Student: A proline near the start of a helix sits at the centre of this site on Cmr5, a CRISPR type III-B/RAMP module-associated protein from Acidilobus.

The target sequence is: MSYEVLGGIIDVLISHINSLERSEKRIKDTESPSAIASIMLYKSWKASLLKITAKAKETYEEAKRGNKLAASIDSCALADMVNNVLISSNPEDPVFMELRPVLTYLKDIALASCSPDLQPTIQP

The starting nanobody is: QLQLVESGGGLVQAGGSLRLSCTASGSNYDMGWFRQGPGKEREFVAYIFADSGIIYYADSVKGRFTISRDNAKNTLYLQMNSLKSEDTAVYYCAADRNSSSSSGVWGKGTRVTVSS

Predicted complex (target, then binder):
């Protein structure tokens, strides 16, 4: 796997996490029902993206170290994690609409690196 | 002035179902349900954003509760299935038009008691 591509995706995910944090922070000192619901929405998406980003960083570090088996296993787990978010999310959610392109790309890259044919780490 | 009237609360055994209704005196509001159990803080249950139709549920009620609305009747519903004792609370209907710092409108609440 090209870990440079994964590194770029991680940066995009972090940018989205920061944008969600700013959106939550703009909702200050309100008891309005829609503001409460929006805060819960932003918190839920931040939690999901933090989990995905943590796994992506784990995958990135294994690939960078040259640990092909570990990176492949991590890529399978990452692809599953991202796919579960994609299939369980409301397609009309405006946060999801913004995130769907990067999550779809991440899933495809992770799935392409998820090898059922594990190679030996040493080829004499 | 927007007014919200809840109904449908009552006593039900665990595992049972109830449907709550909330009739609004106007239309085009974001609307949802909140609840407050004995000695607890008010908590989010479910919400519908009017323009998009986006629906959100608290994790504690996902798969058991369904929020819906009938725009022709200006009525919001909460179908509550597989009720648990933890669902015992006063349920409040709530509405507003945006997430500005203005207060929204809250109903008086309808009591739901889930017995074992």
């Amino acid at each position: 796997m090209s870990y440079e591509v994964l590194g770029g995706i991680i940066d995009v995910l972090i940018s989205h996490i920061n944008s969600l944090e700013r959106s939550e922070k703009r909702i200050k000192d309100t008891e309005s029902p829609s503001a409460i619901a929006s805060i819960m929405l932003y918190k839920s998406w931040k939690a999901s993206l933090l989990k995905i980003t943590a796994k992506a960083k784990e995958t990135y570090e294994e690939a960078k170290r040259g640990n092909k088996l570990a990176a492949s296993i991590d890529s399978c787990a990452l692809a599953d994690m991202v796919n579960n978010v994609l299939i369980s999310s409301n397609p009309e959610d405006p946060v999801f609409m913004e995130l769907r392109p990067v999550l779809t790309y991440l899933k495809d890259i992770a799935l392409a690196s998820c090898s059922p044919d594990l190679q030996p780490t040493i080829q004499p | 002035q927007l007014q919200l009237v809840e109904s449908g609360g009552g006593l039900v055994q665990a595992g049972g179902s109830l449907r709550l209704s909330c009739t609004a005196s106007g239309s085009n509001y974001d609307m949802g349900w909140f609840r407050q159990g004995p000695g607890k803080e008010r908590e989010f249950v479910a919400y519908i954003f009017a323009d998009s139709g986006i629906i959100y549920y608290a994790d504690s009620v996902k798969g058991r509760f369904t929020i819906s609305r009938d725009n022709a009747k200006n009525t919001l519903y909460l179908q509550m299935n597989s009720l648990k004792s933890e669902d015992t609370a006063v349920y409040y209907c709530a509405a507003d038009r945006n997430s500005s710092s203005s207060s929204g409108v809250w109903g008086k609440g309808t009591r739901v008691t889930v017995s074992s």

Numbering each chain sequentially, without an antibody scheme, how do they meet?

Tutor: Every structure here, like every gain, loss or tie, is a computational estimate rather than a measurement. That proline, target P33, is surrounded by binder F34, Y47, A94, D96 and W106. Binder F44 lies against target A37 and M40, further along the helix. This design is our first template.

Student: Binder Y56 touches target L41, while binder D96 hydrogen-bonds to target S32 and S34 and rests against P33 and S34. Does Y56N/D96E increase binding, decrease it or leave it unchanged?

Tutor: Predicted binding decreases, so the template stays. The mutant has no reliable placement on the target, and the effects of losing a ring and lengthening an acid cannot be separated.

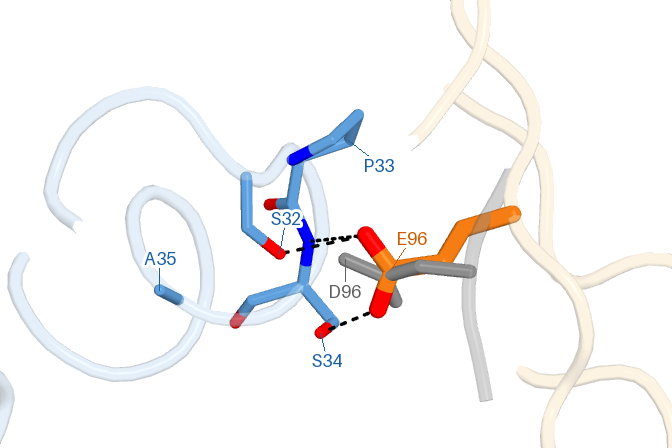
Binder D96E is shown with target S32, P33, S34 and A35, with the old side chain gray, the new one orange and target residues blue. Dashes in these pictures mark polar contacts in a single prediction; a bond that most other predictions lack is treated as absent in the text.

Student: Binder Y47 covers target P33, S34 and A37 and hydrogen-bonds to the S34 backbone; binder S102 has no consistent contact. Is binding preserved in Y47A/S102R?

Tutor: No, it is predicted to fall, and the pose is uncertain. Removing the ring plausibly leaves a gap over the helix, though the arginine may contribute.

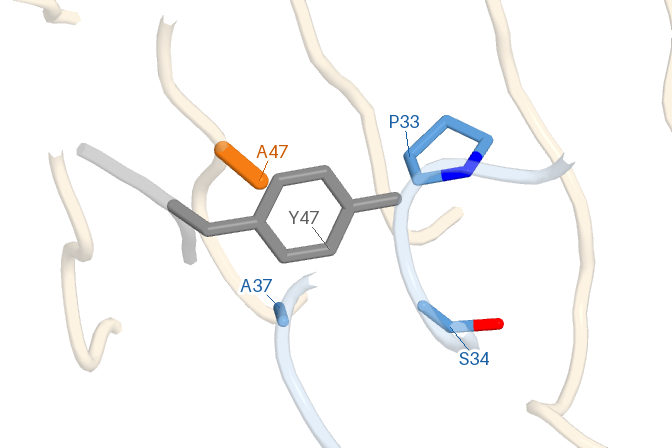
Binder Y47A is shown with target P33, S34 and A37.

Student: Binder G104 only grazes target S32 and P33. Does G104S help, hurt or make no difference?

Tutor: It helps greatly in the prediction and becomes the template. S104 now rests on target P33. Binder S99 gains hydrogen bonds to target S32 and S34, and binder Y56 reaches target A37, although binder Y47 loses its hydrogen bond. A small side chain may fill spare room and steady a loop that glycine leaves flexible.

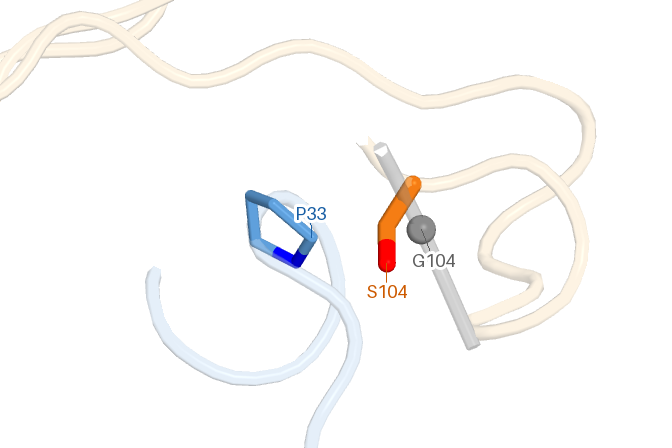
Binder G104S is shown with target P33.

Student: Binder A94 touches target P33, and binder D96 bonds to both target serines, S32 and S34. Does A94M/D96N improve on the template?

Tutor: No, predicted binding declines sharply, with no dependable pose. Methionine may crowd the proline, and asparagine gives up the charge and one hydrogen-bond acceptor. Either could be responsible.

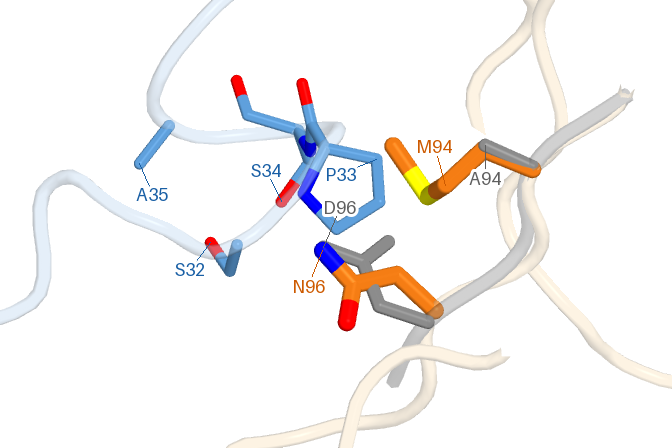
Binder A94M/D96N is laid onto the template's pose beside target S32, P33, S34 and A35.

Student: How would you classify D96E alone, given the aspartate's hold on target S32, P33 and S34?

Tutor: As a large decrease in computed binding. E96 keeps the hydrogen bonds but no longer nestles against target P33 and S34. Binder S99 loses its bonds to the serines, and binder Y56 leaves target A37. Since the charge is the same, the extra methylene probably spoils a close fit.

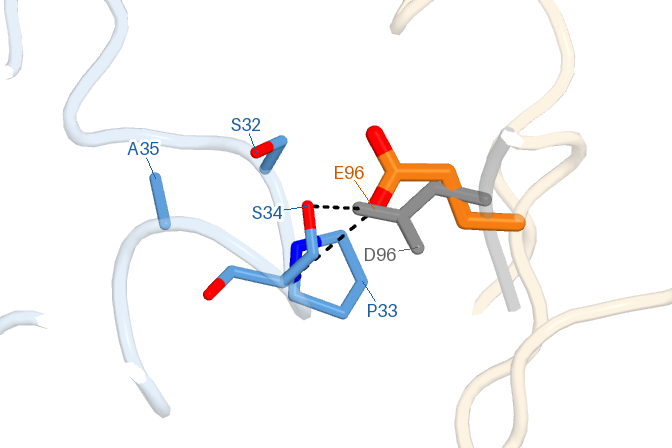
Binder D96E appears beside target S32, P33, S34 and A35.

Student: In this template, binder I54 leans on target P94, and binder A94 on target P33. Does binding survive I54V/A94W?

Tutor: It is predicted to be much reduced, and no trustworthy pose emerges. Both mutants that enlarge A94 fare badly, suggesting little room beside target P33, but each carries a second replacement.

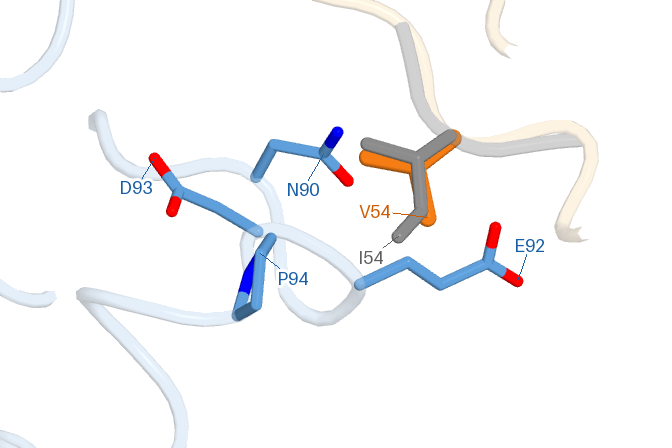
Binder I54V is laid onto the template's pose beside target N90, E92, D93 and P94.

Student: Binder S104 sits against target P33. How do you rate S104Y?

Tutor: It hurts predicted binding badly, so serine stays. The mutant cannot be placed with confidence, but a likely explanation is that a space suited to serine cannot take a phenol ring.

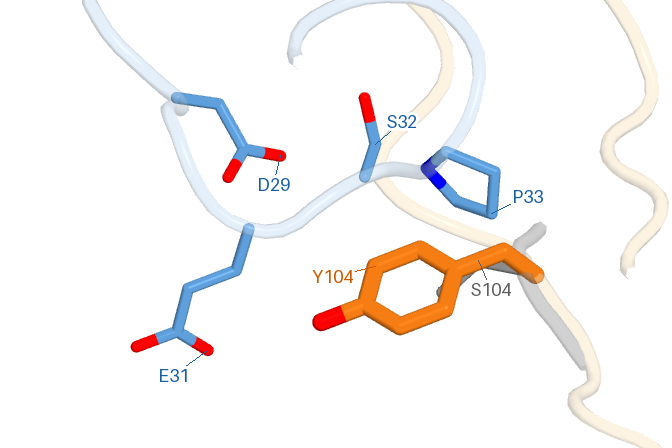
Binder S104Y is shown with target D29, E31, S32 and P33.

Student: With binder I54 touching target P94, does I54F bind better than the template?

Tutor: Yes, modelled binding improves, and I54F joins G104S in the template. F54 spreads across target L41, E92, D93 and P94. Binder Y56 gains packing and a backbone hydrogen bond at target M40, while binder D59 loses its bond to target S44. The broad ring seems to bridge the target's helix and the neighbouring loop.

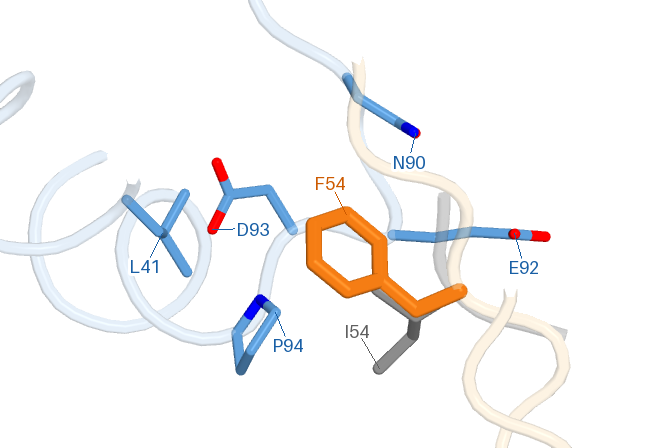
Binder I54F is shown with target L41, N90, E92, D93 and P94.

Student: Binder S52 makes no lasting contact with the target. Is binding increased, decreased or unchanged by S52T?

Tutor: Essentially unchanged in the prediction, so the template keeps serine. Threonine finds no steady partner either, presumably because the position lies outside the interface.

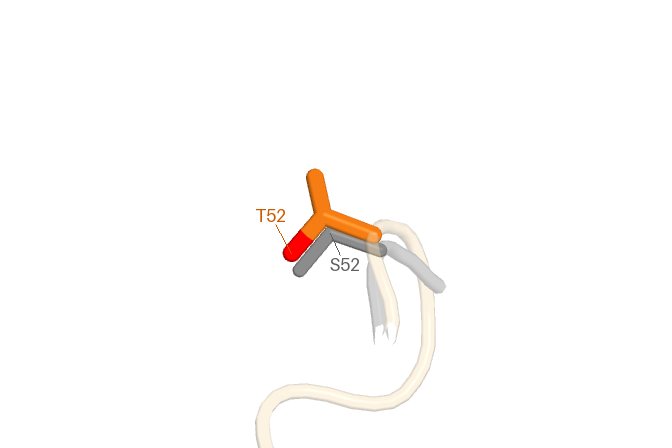
Binder S52T is shown with no target residue close enough to draw.

Student: The backbone of binder I55 hydrogen-bonds to target N90. Binder S101 bonds to target D29 through both backbone and side chain, and touches E31 and S32. Is binding preserved in I55H/S101E?

Tutor: No, it is expected to weaken. H55 only brushes target N90, and E101 retains just the contact with target E31. An acid near D29 and E31 may be repelled, but the lost bond to N90 could matter too.

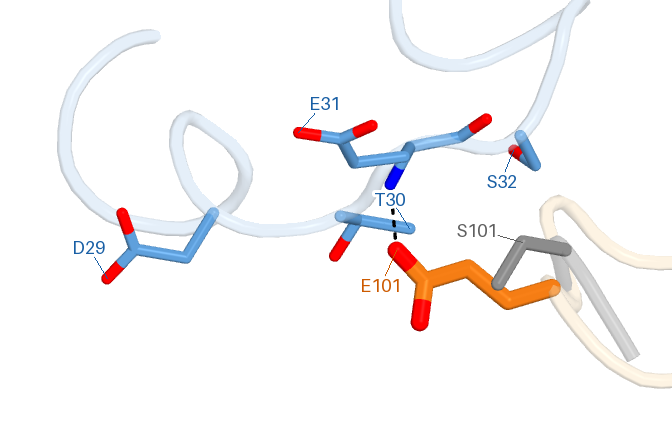
Binder S101E is shown with target D29, T30, E31 and S32.

Student: Binder Y56 lies on target M40 and L41 and bonds to the M40 backbone; binder S104 meets target P33. Is Y56V/S104H helpful, harmful or neutral?

Tutor: Harmful to predicted binding. Both new residues keep the packing, but valine cannot supply tyrosine's hydrogen bond. Binder S99 loses its bonds to the target serines and binder S101 its backbone bond to target D29, although binder K62 gains one to target S44. Histidine may displace the binder's loop, but its share of the loss is unknown.

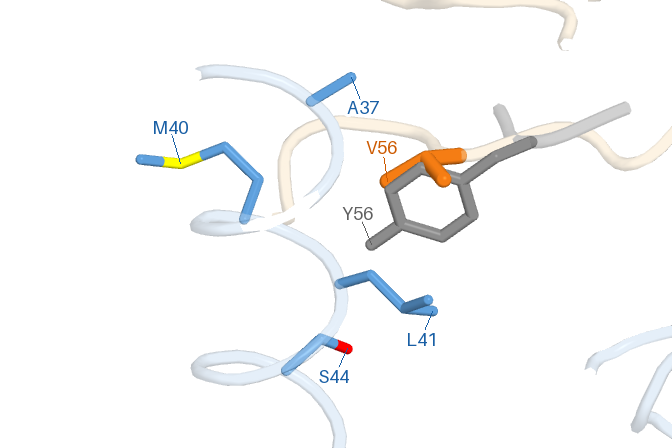
Binder Y56V is shown with target A37, M40, L41 and S44.

Student: Binder S99 bonds to target S32 through its backbone and S34 through its hydroxyl, while binder S100 skims target D29 and S32. Is S99G/S100D an improvement?

Tutor: No, predicted binding is on a par, and the template stands. G99 reaches both serines through its backbone, which may make the hydroxyl dispensable. D100 brings a like charge near target D29, with no evident net cost in this pair.

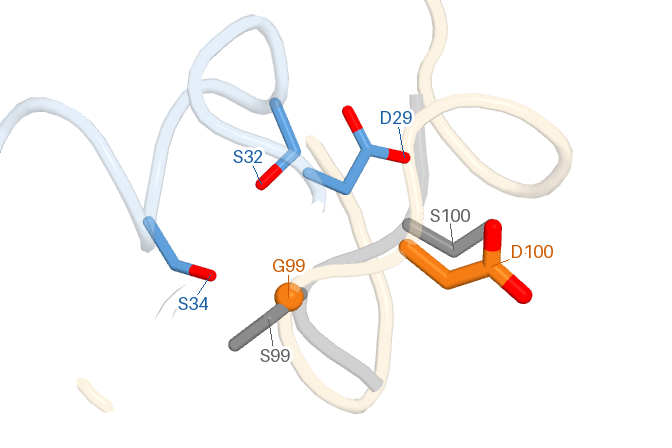
Binder S99G/S100D is shown with target D29, S32 and S34.

Student: Binder Y47 still covers target P33, S34 and A37, and binder F49 touches target S34. Which way, if any, does Y47F/F49W move binding?

Tutor: Computed binding increases, and both replacements enter the template. F47 keeps the same packing, W49 meets target A37 in place of S34, and binder W106 picks up target I36. The tyrosine's hydrogen bond is already gone after G104S, so its hydroxyl may be expendable, while the larger indole may cover the helix better. Neither replacement can be credited alone.

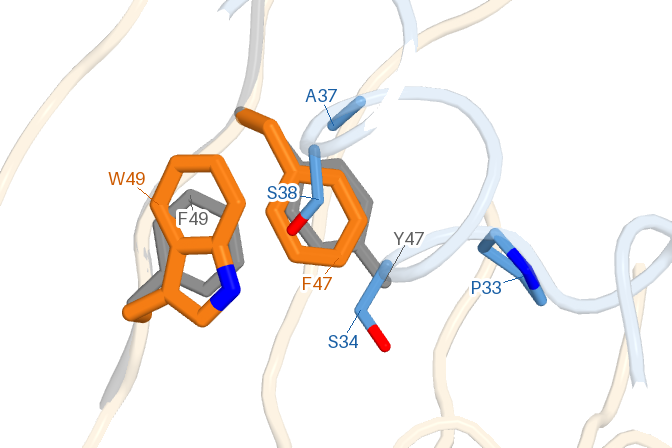
Binder Y47F/F49W is shown with target P33, S34, A37 and S38.

Student: Binder S100 hardly reaches target D29 and S32, while binder S101 bonds to D29 and touches S32. Does S100Q/S101L preserve binding?

Tutor: Yes, it is essentially preserved in the prediction, and the template is kept. Q100 remains peripheral. L101 loses the hydroxyl's bond but keeps the backbone bond to target D29 and lies against D29 and E31. Binder S99 adds a backbone bond to target S34 and contact with A35. These gains may offset the loss.

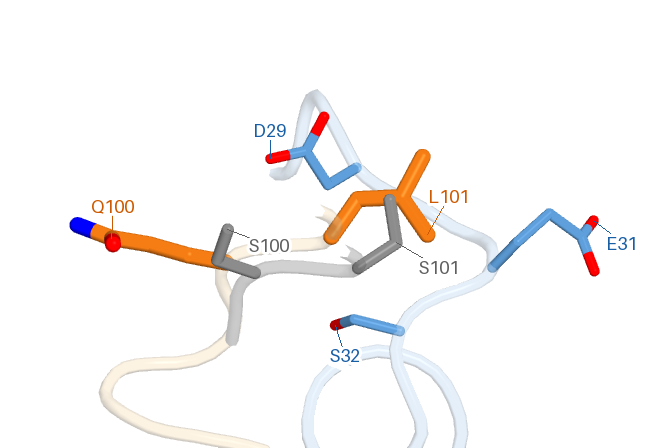
Binder S100Q/S101L is shown with target D29, E31 and S32.

Student: Binder Y56 still touches target M40 and L41, bonding to the M40 backbone. What is your rating of Y56I?

Tutor: It hurts modelled binding. I56 touches target A37 and L41 but loses M40 altogether. Binder F54 lets go of target N90, and binder W106 of target I36. New contacts from binder W49, D59 and S101 to target S34, S44 and E31, respectively, apparently fail to compensate. Tyrosine's reach and hydroxyl probably matter, consistent with the asparagine and valine mutants.

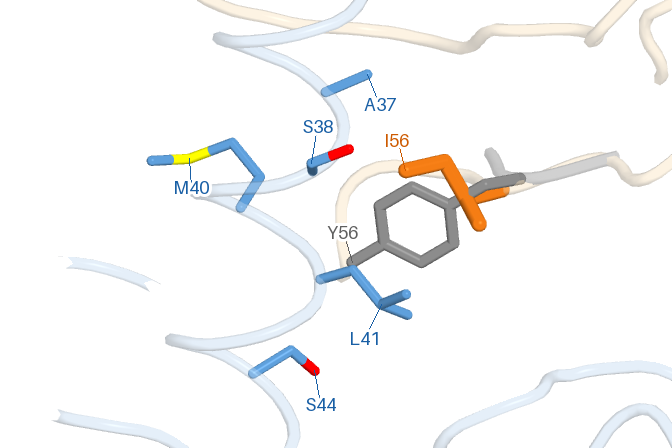
Binder Y56I is shown with target A37, S38, M40, L41 and S44.

Student: Binder I55 now makes only glancing contact with target N90. Does I55N improve binding over the template?

Tutor: No, the prediction is about level, so isoleucine stays. N55 does hydrogen-bond to target N90, but that may merely replace bonds both residues would make with water.

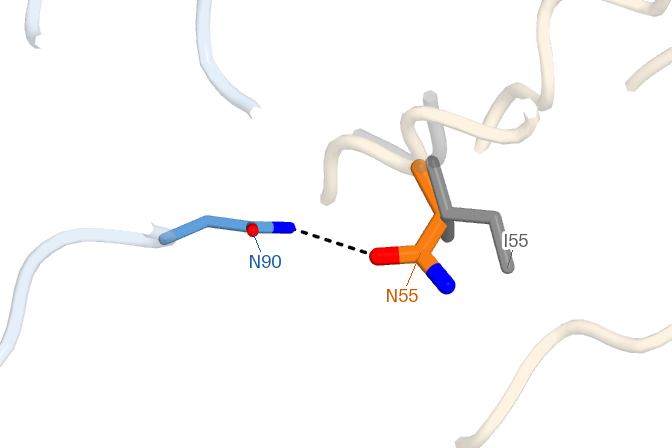
Binder I55N is shown with target N90.

Student: Which design comes out best overall?

Tutor: G104S/I54F/Y47F/F49W, which has a confidently modelled interface and is predicted to bind far better than the start.

Its sequence is: QLQLVESGGGLVQAGGSLRLSCTASGSNYDMGWFRQGPGKEREFVAFIWADSGFIYYADSVKGRFTISRDNAKNTLYLQMNSLKSEDTAVYYCAADRNSSSSSSVWGKGTRVTVSS

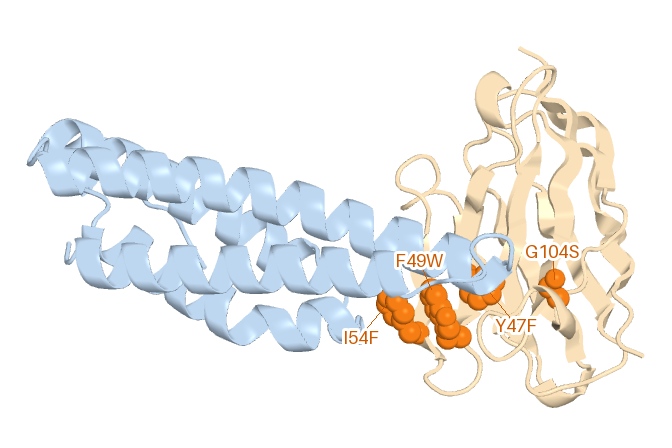
The whole final complex is shown with the target pale blue, the binder pale orange and side chains that differ from the start as orange spheres.

Student: What does this target want from a binder?

Tutor: The predictions favor aromatic cover over the target helix from P33 to M40, supplied by binder F34, F44, F47, W49 and W106. They favor aspartate at binder position 96 for target S32 and S34, with small neighbours beside target P33: serine at binder 104 and, less certainly, alanine at 94. Further along, binder F54 spans target L41 and the stretch from N90 to P94, while binder Y56 reaches the target's M40 backbone.

Binder positions 99 and 101 seem adaptable when their backbone hydrogen bonds survive, and 52, 55 and 100 accept some replacements without gain. The predictions argue against lengthening binder D96, putting bulk at 104 or removing the ring at 56. From paired replacements only, they also caution against enlarging 94, stripping the ring from 47 or placing an acid at 101.